# Tuning a helical minibinder against a UPF0310 protein

The starting design was a 69-residue minibinder with three helices, two of which lay against its target, the UPF0310 protein KC708_14295 from an Anaerolineae bacterium. All structures and binding outcomes described here were computed, not measured.

Target sequence: MSRYWIGIASSNHVAIGVEGGFCQLGHGKHTPVMRLKPDDWLIYYAPRTQLKGGDKVQSFVAIGQILEGEPYQHAQTEQFTPWRRDVNYLDAETAPIRPLLHILNCIHDPQHWGMQFRRSLFEIDQHDFEIIADAMNVSEAVEPQAG

Starting binder: MRRERREERMFERYMAFLRRIYERIRRANGERRESLRRSFRALVAFLLSKAKSDRERRRFLAALAAIRR

This is the structural model for those sequences.
């Protein structure tokens, strides 16, 4: 059974992964990408455009399904060889988080919601996944085909 | 102006989002249906709190009634 995840990265970083069809988590660490399995769903939340500085985004910015294969390393630069998994990203709209703060089960305290999003990756339930997919206008693409 | 066009696009997106949740309510039963109804009401309350005038409020309520039809 597929699991649902929220990953956290800057929107500029997420855009690189969407363009390349891969994900990186925790600044390229192995452990977070090992938790993802084929057919799992990954939603990216971006607090800002850049890791340090930049503009506020506070939105869900990408959604995709983890493809077959094992995690692998890629030499992004001579000094940075992050771990990746391949992802089939959907053509999705960005969705601000603020309208969803009192709707998402994963947010226990809407007044201090930002603390939870300081993690690199966490699992969510089907309710949260469906709500976010609807907000991103991809609910039809994530539903099983009936006929 | 640009601001007015952005606000209109955002309104249309939120109404489309509410419609999608409403359709899920219609198909759901039991606890799932009740949970979706709470989500729908929470989103409606949030959007009403952002209305800047009685005209915007009335427009939103009219569009909401059309969804519930």
């Amino acid at each position: 059974m597929s699991r649902y995840w929220i990953g956290i990265a800057s929107s500029n970083h997420v855009a690189i992964g969407v363009e390349g069809g891969f994900c990186q988590l925790g600044h390229g660490k192995h452990t977070p990408v090992m938790r993802l399995k084929p057919d799992d769903w990954l939603i990216y939340y971006a607090p800002r455009t850049q890791l340090k500085g930049g503009d506020k985004v506070q939105s869900f910015v990408a959604i995709g399904q983890i493809l077959e294969g094992e995690p692998y390393q890629h030499a992004q630069t001579e000094q940075f060889t992050p771990w990746r998994r391949d992802v089939n990203y959907l053509d999705a709209e960005t969705a601000p988080i603020r309208p969803l703060l009192h709707i998402l089960n994963c947010i226990h305290d809407p007044q201090h919601w930002g603390m939870q999003f300081r993690r690199s990756l966490f699992e969510i339930d089907q309710h949260d996944f469906e709500i976010i997919a609807d907000a991103m206008n991809v609910s039809e693409a994530v539903e099983p085909q009936a006929g | 102006m640009r601001r007015e066009r952005r606000e209109e696009r955002m309104f249309e997106r939120y109404m489309a989002f509410l419609r999608r949740i409403y359709e899920r309510i219609r198909r759901a039963n039991g606890e799932r249906r009740e949970s979706l109804r709470r989500s729908f009401r929470a989103l409606v309350a949030f959007l009403l709190s952002k209305a800047k005038s009685d005209r915007e409020r009335r427009r939103f309520l009219a569009a909401l009634a059309a969804i519930r039809r």

On the binder's first helix, F17 rested against the target's L100, D134 and A135, with Y14 on P99 and I21 on I131. Around them, binder R13, R20 and R24 met a largely acidic surface. The second helix paired R32 with target E130, set S39 and A42 against I103, and laid F46 over R98 and P99.

Each variant was built on the current lead, initially this design. Mutated positions always belong to the binder, and the residues they touch belong to the target.

## R to K at position 20, L to Q at 36, F to V at 46

R20 hydrogen-bonded to N137 and the backbone of D134, F46 covered R98 and P99, and L36 had no consistent partner. Following these mutations, the target was predicted to be bound far worse than by the current lead. No reliable binding arrangement emerged, and the three effects could not be separated.

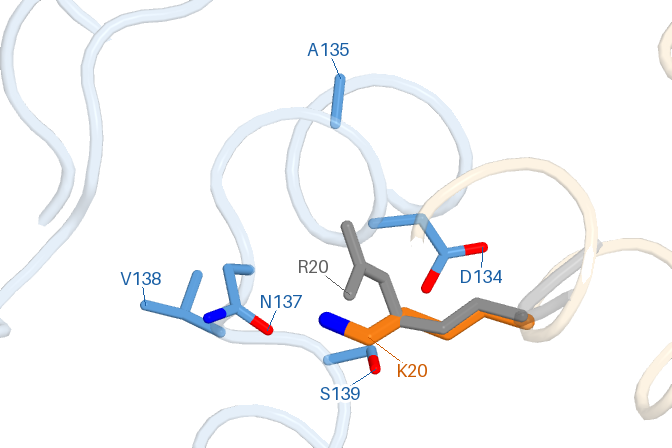
R to K at position 20, overlaid on the earlier pose, with the old side chain gray, the new one orange and target residues including D134 and N137 blue. Each close-up shows one of several predicted models, with close polar atoms joined by dashes; the description keeps to bonds found in a majority of the models.

## L to I at position 43

L43 only grazed P99 and I103. With isoleucine there, the modelled complex appeared far less stable, and the binder could not be placed with confidence. Isoleucine branches next to the backbone, which may fit this helical site poorly.

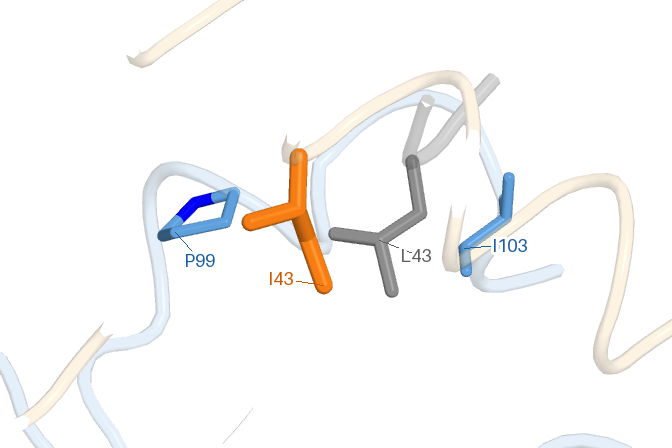
L to I at position 43, beside target P99 and I103.

## R to Q at position 24, S to A at 35, F to Q at 46

R24 formed salt bridges with E130, D134 and E143, S35 brushed H127, and F46 lay on R98 and P99. This set seemed to hurt predicted binding badly and left the pose uncertain. Losing the charge, the aromatic ring or both could have been responsible.

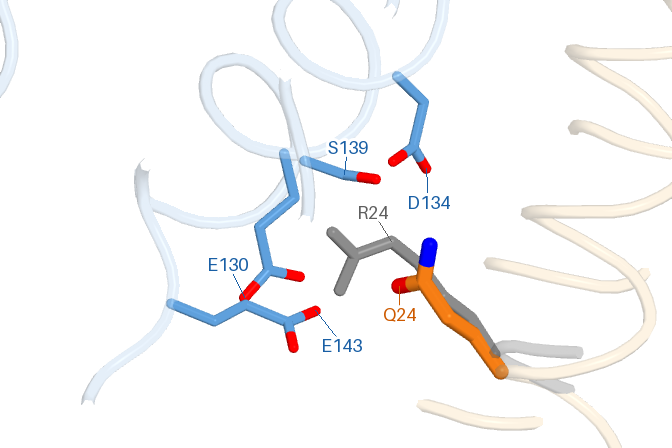
R to Q at position 24, overlaid on the earlier pose near target E130, D134 and E143.

## R to K at position 13, R to A at 32, S to A at 35

R13 paired with E93 and bonded to the backbone of T94, R32 paired with E130, and S35 skimmed H127. The variant was predicted to bind about as well as the current lead and was not kept.

It sat differently, however: K13 now met H127 and E130, A32 had no steady partner, and A35 grazed Q111. Similar outcomes can conceal different interfaces.

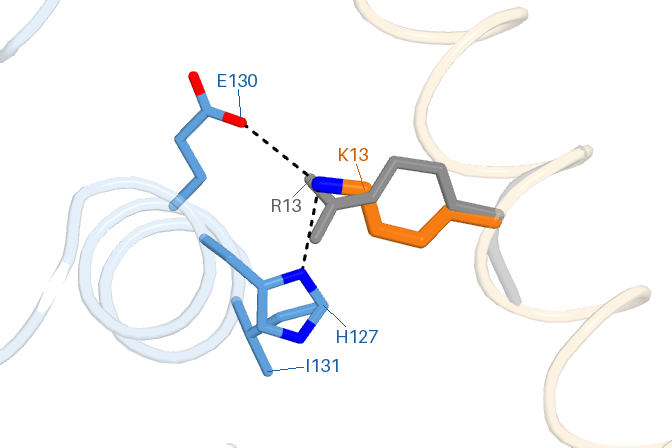
R to K at position 13 near target H127, E130 and I131, with the old binder overlaid on the new pose.

## L to P at position 36

L36, in the second helix, made no lasting contact with the target. Carrying proline, the computed complex looked much less stable and had no dependable pose. The leucine may support the binder's own fold, whereas proline lacks the backbone hydrogen that a helix relies on.

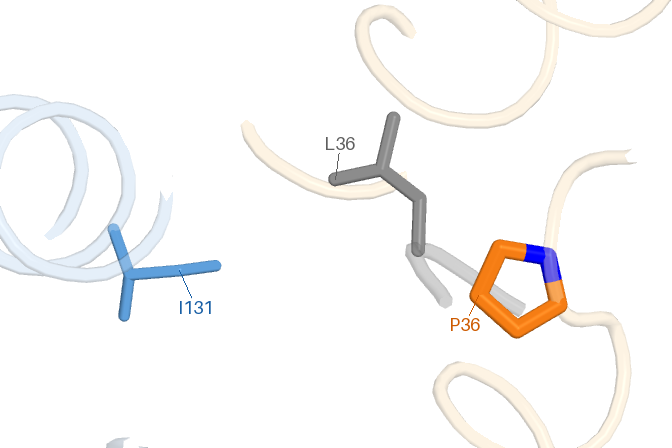
L to P at position 36, overlaid on the earlier pose near target I131.

## A to K at position 42

The small A42 side chain sat against I103. Lysine seemed to help predicted binding greatly, and this variant became the current lead.

K42 kept the I103 contact, leaned on H102 and hydrogen-bonded to that residue's backbone. Lysine probably suited this loop because its long carbon chain can pack while its amine reaches a backbone oxygen.

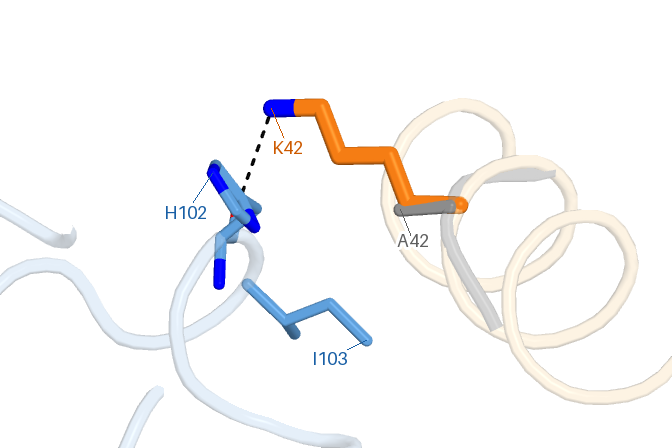
A to K at position 42, beside target H102 and I103.

## R to T at position 20

R20 lay against D134 and N137 and hydrogen-bonded to both. After the switch to threonine, the target was expected to be bound far more weakly. T20 still touched D134 but made neither bond, probably because it was too short.

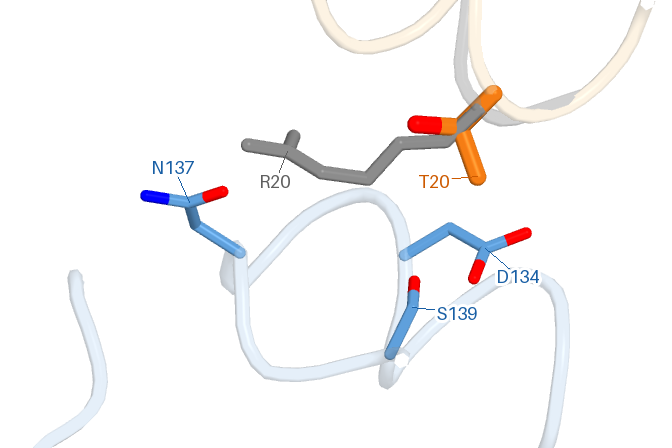
R to T at position 20, near target D134 and N137.

## F to Q at position 46

F46 rested on R98 and P99. With glutamine as the only change, the modelled complex appeared far less stable and lacked a convincing pose. A flat ring suits proline and the carbon stem of arginine, so its loss may also have contributed to both earlier setbacks involving this position.

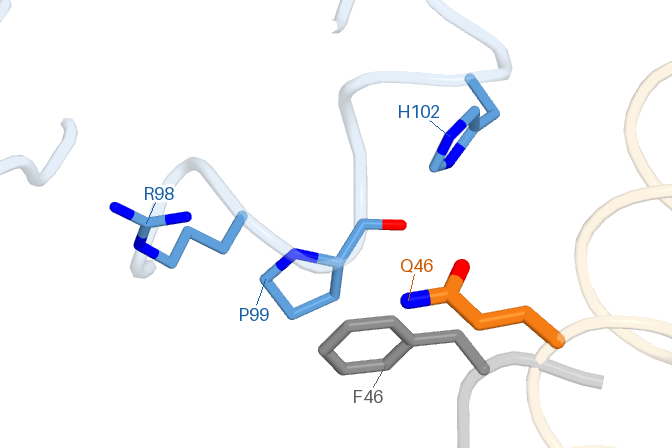
F to Q at position 46, near target R98, P99 and H102.

## Y to M at position 22, S to D at 39, L to R at 61

S39 touched I103, while Y22 and the third helix's L61 had no steady partners. The combination seemed neutral for predicted binding and was set aside. D39 kept I103 and added a hydrogen bond to H127, which either mattered little or was offset by the other changes.

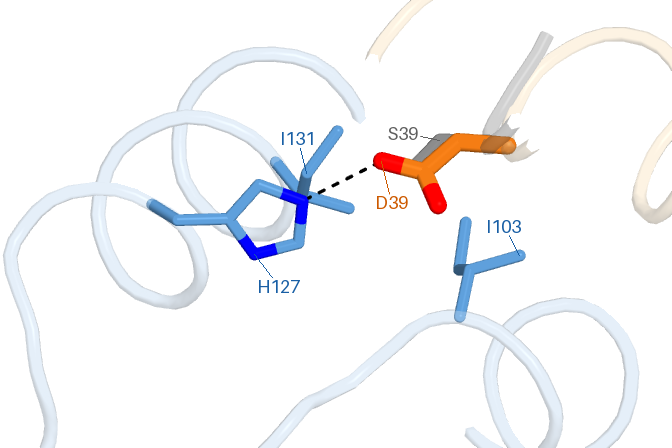
S to D at position 39, near target I103, H127 and I131.

## I to V at position 21, S to D at 39, L to F at 47

In the current lead, I21 lightly touched I131 and D134, S39 met I103, and L47 had no consistent contact. Following these mutations, the target was predicted to be bound better, and all three were carried forward alongside K42.

D39 again bonded to H127, V21 grazed D134, and F47 found no steady partner. Elsewhere, binder L43 settled onto P99 and I103, while R13 lost its bond to T94. Closer packing of the second helix may have helped, but no single mutation could be credited.

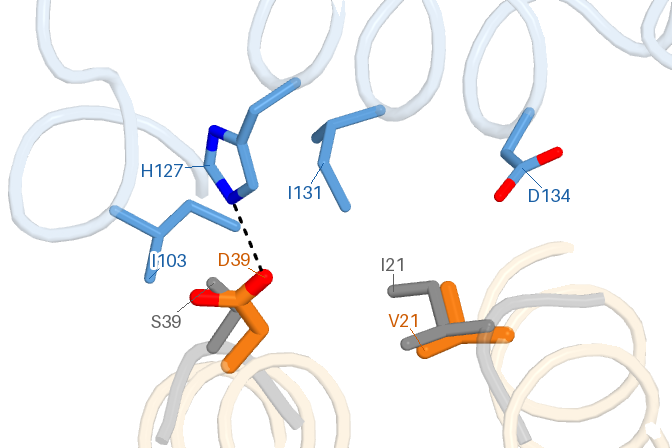
S to D at position 39 and I to V at 21, with target I103, H127, I131 and D134.

## F to L at position 17

F17 spanned L100, D134 and A135. Carrying leucine, the computed complex appeared far less stable. L17 retained D134 and A135 but lost L100, suggesting that it could not fill the ring's space. A new contact between binder F47 and P99 did not compensate.

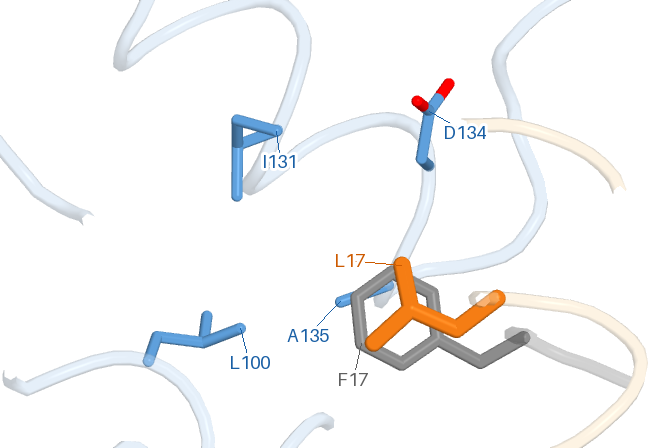
F to L at position 17, near target L100, D134 and A135.

## V to H at position 21, L to F at 43, F to R at 46

V21 brushed D134, L43 pressed on P99 and I103, and F46 covered R98 and P99. The trio seemed to damage predicted binding severely, leaving no trustworthy pose. Crowding at 43 or a positive charge beside target R98 could have contributed, though neither was tested alone.

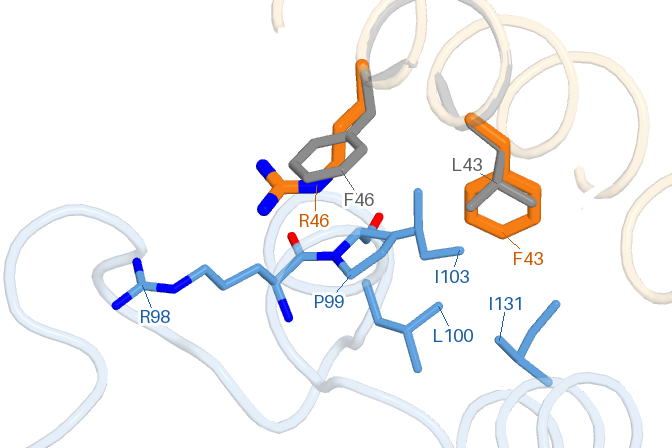
F to R at position 46 and L to F at 43, overlaid on the earlier pose near target R98, P99 and I103.

## D to E at position 39

D39 touched I103 and bonded to H127. With glutamate, the target was expected to be bound far worse, and the binder's placement became uncertain. Since the charge was unchanged and serine had been tolerated, the site probably needed a short side chain.

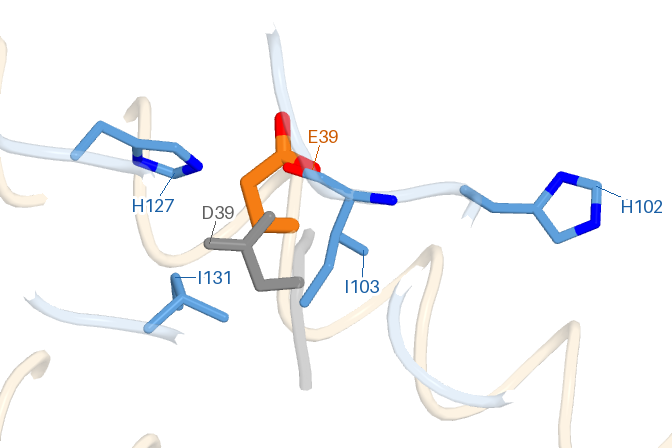
D to E at position 39, near target I103 and H127.

## L to I at position 43, on the current lead

L43 now sat firmly against P99 and I103. With isoleucine, the modelled complex again looked far less stable and had no reliable pose. The two side chains are equal in size, so the repeated result pointed to shape or helix preference.

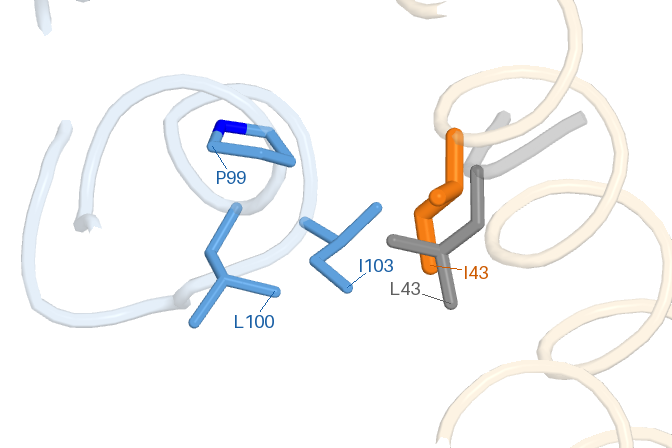
L to I at position 43, near target P99, L100 and I103.

## S to R at position 35

S35 made only glancing contact with H127. Arginine seemed to help predicted binding, and the variant became the current lead.

R35 lay along H127 and hydrogen-bonded to it, to N105 and to the backbone of I103. Its length and multiple hydrogen-bond donors probably let it bridge a target loop and helix that serine could not span.

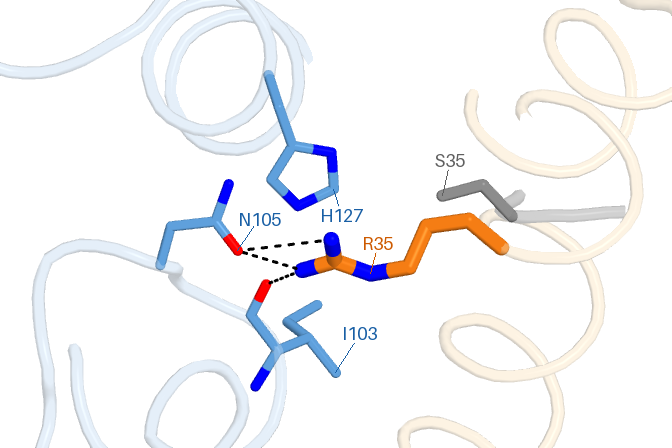
S to R at position 35, with target I103, N105 and H127.

## R to Y at position 20, R to T at 35, D to L at 39

R20 bonded to D134 and N137, and R35 to I103, N105 and H127. D39 by now touched only I103. After these mutations, the target was predicted to be bound far worse, with no clear pose. Removing two hydrogen-bond networks was a plausible cause, although the larger residue at 39 may also have mattered.

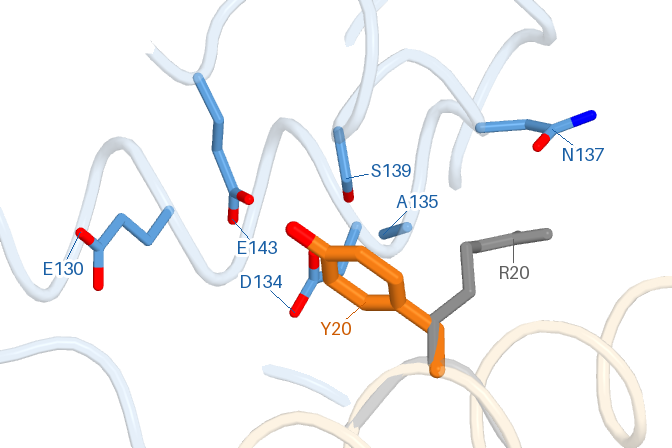
R to Y at position 20, overlaid on the earlier pose near target D134 and N137.

## F to I at position 17

F17 still contacted L100, D134 and A135. Carrying isoleucine, the computed complex appeared much less stable. I17 kept only A135, suggesting, as leucine had, that being hydrophobic was not enough without the ring's reach.

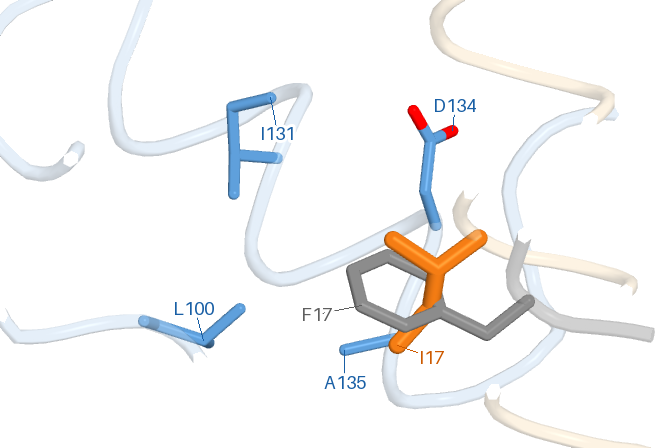
F to I at position 17, near target L100, D134 and A135.

## L to N at position 36

L36 only just reached I131. Asparagine seemed to hurt predicted binding sharply.

N36 had no steady partner, and contacts shifted elsewhere. Binder F17 and V21 gained I131 and D39 gained H127, while R13, Y14 and R24 lost their packing against E93, P99 and E130, respectively. The small direct contact hardly explained the result. As with proline, a residue poorly suited to helices may have unsettled the fold.

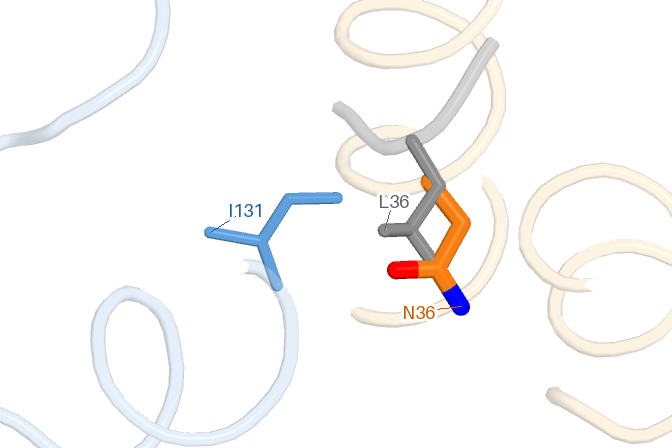
L to N at position 36, near target I131.

## The final design

The best design carried A to K at position 42, I to V at 21, S to D at 39, L to F at 47 and S to R at 35. It was predicted to bind far better than the start, through a confidently modelled interface.

Final binder: MRRERREERMFERYMAFLRRVYERIRRANGERRERLRRDFRKLVAFFLSKAKSDRERRRFLAALAAIRR

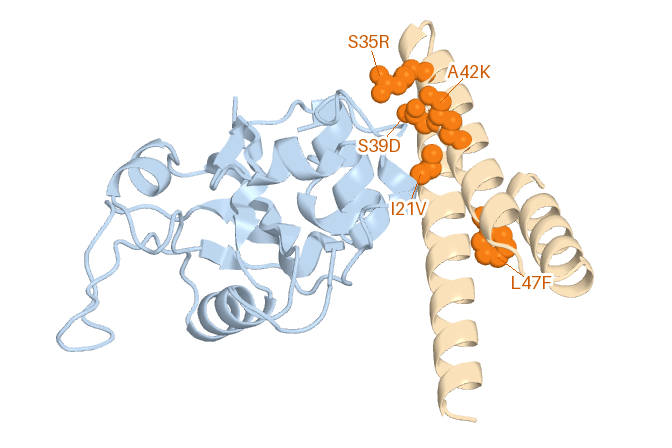
The whole final complex, with the target pale blue, the binder pale orange and side chains that differ from the start as orange spheres.

## What this target wants from a binder

The predictions favor two aromatic anchors: binder F17 against target L100, D134 and A135, and binder F46 over R98 and P99, with L43 alongside on P99 and I103.

They also favor long, positive side chains that reach the target's backbone: R20 at D134, R35 at I103 and K42 at H102. Binder R13, R24 and R32 add salt bridges, though none was tested alone. Position 39 appears to suit a short residue such as aspartate or serine.

The models argue against trading either ring for a smaller or polar side chain, shortening R20, lengthening D39 or putting isoleucine at 43. They also favor keeping a hydrophobic, helix-friendly leucine at 36, even though it scarcely meets the target.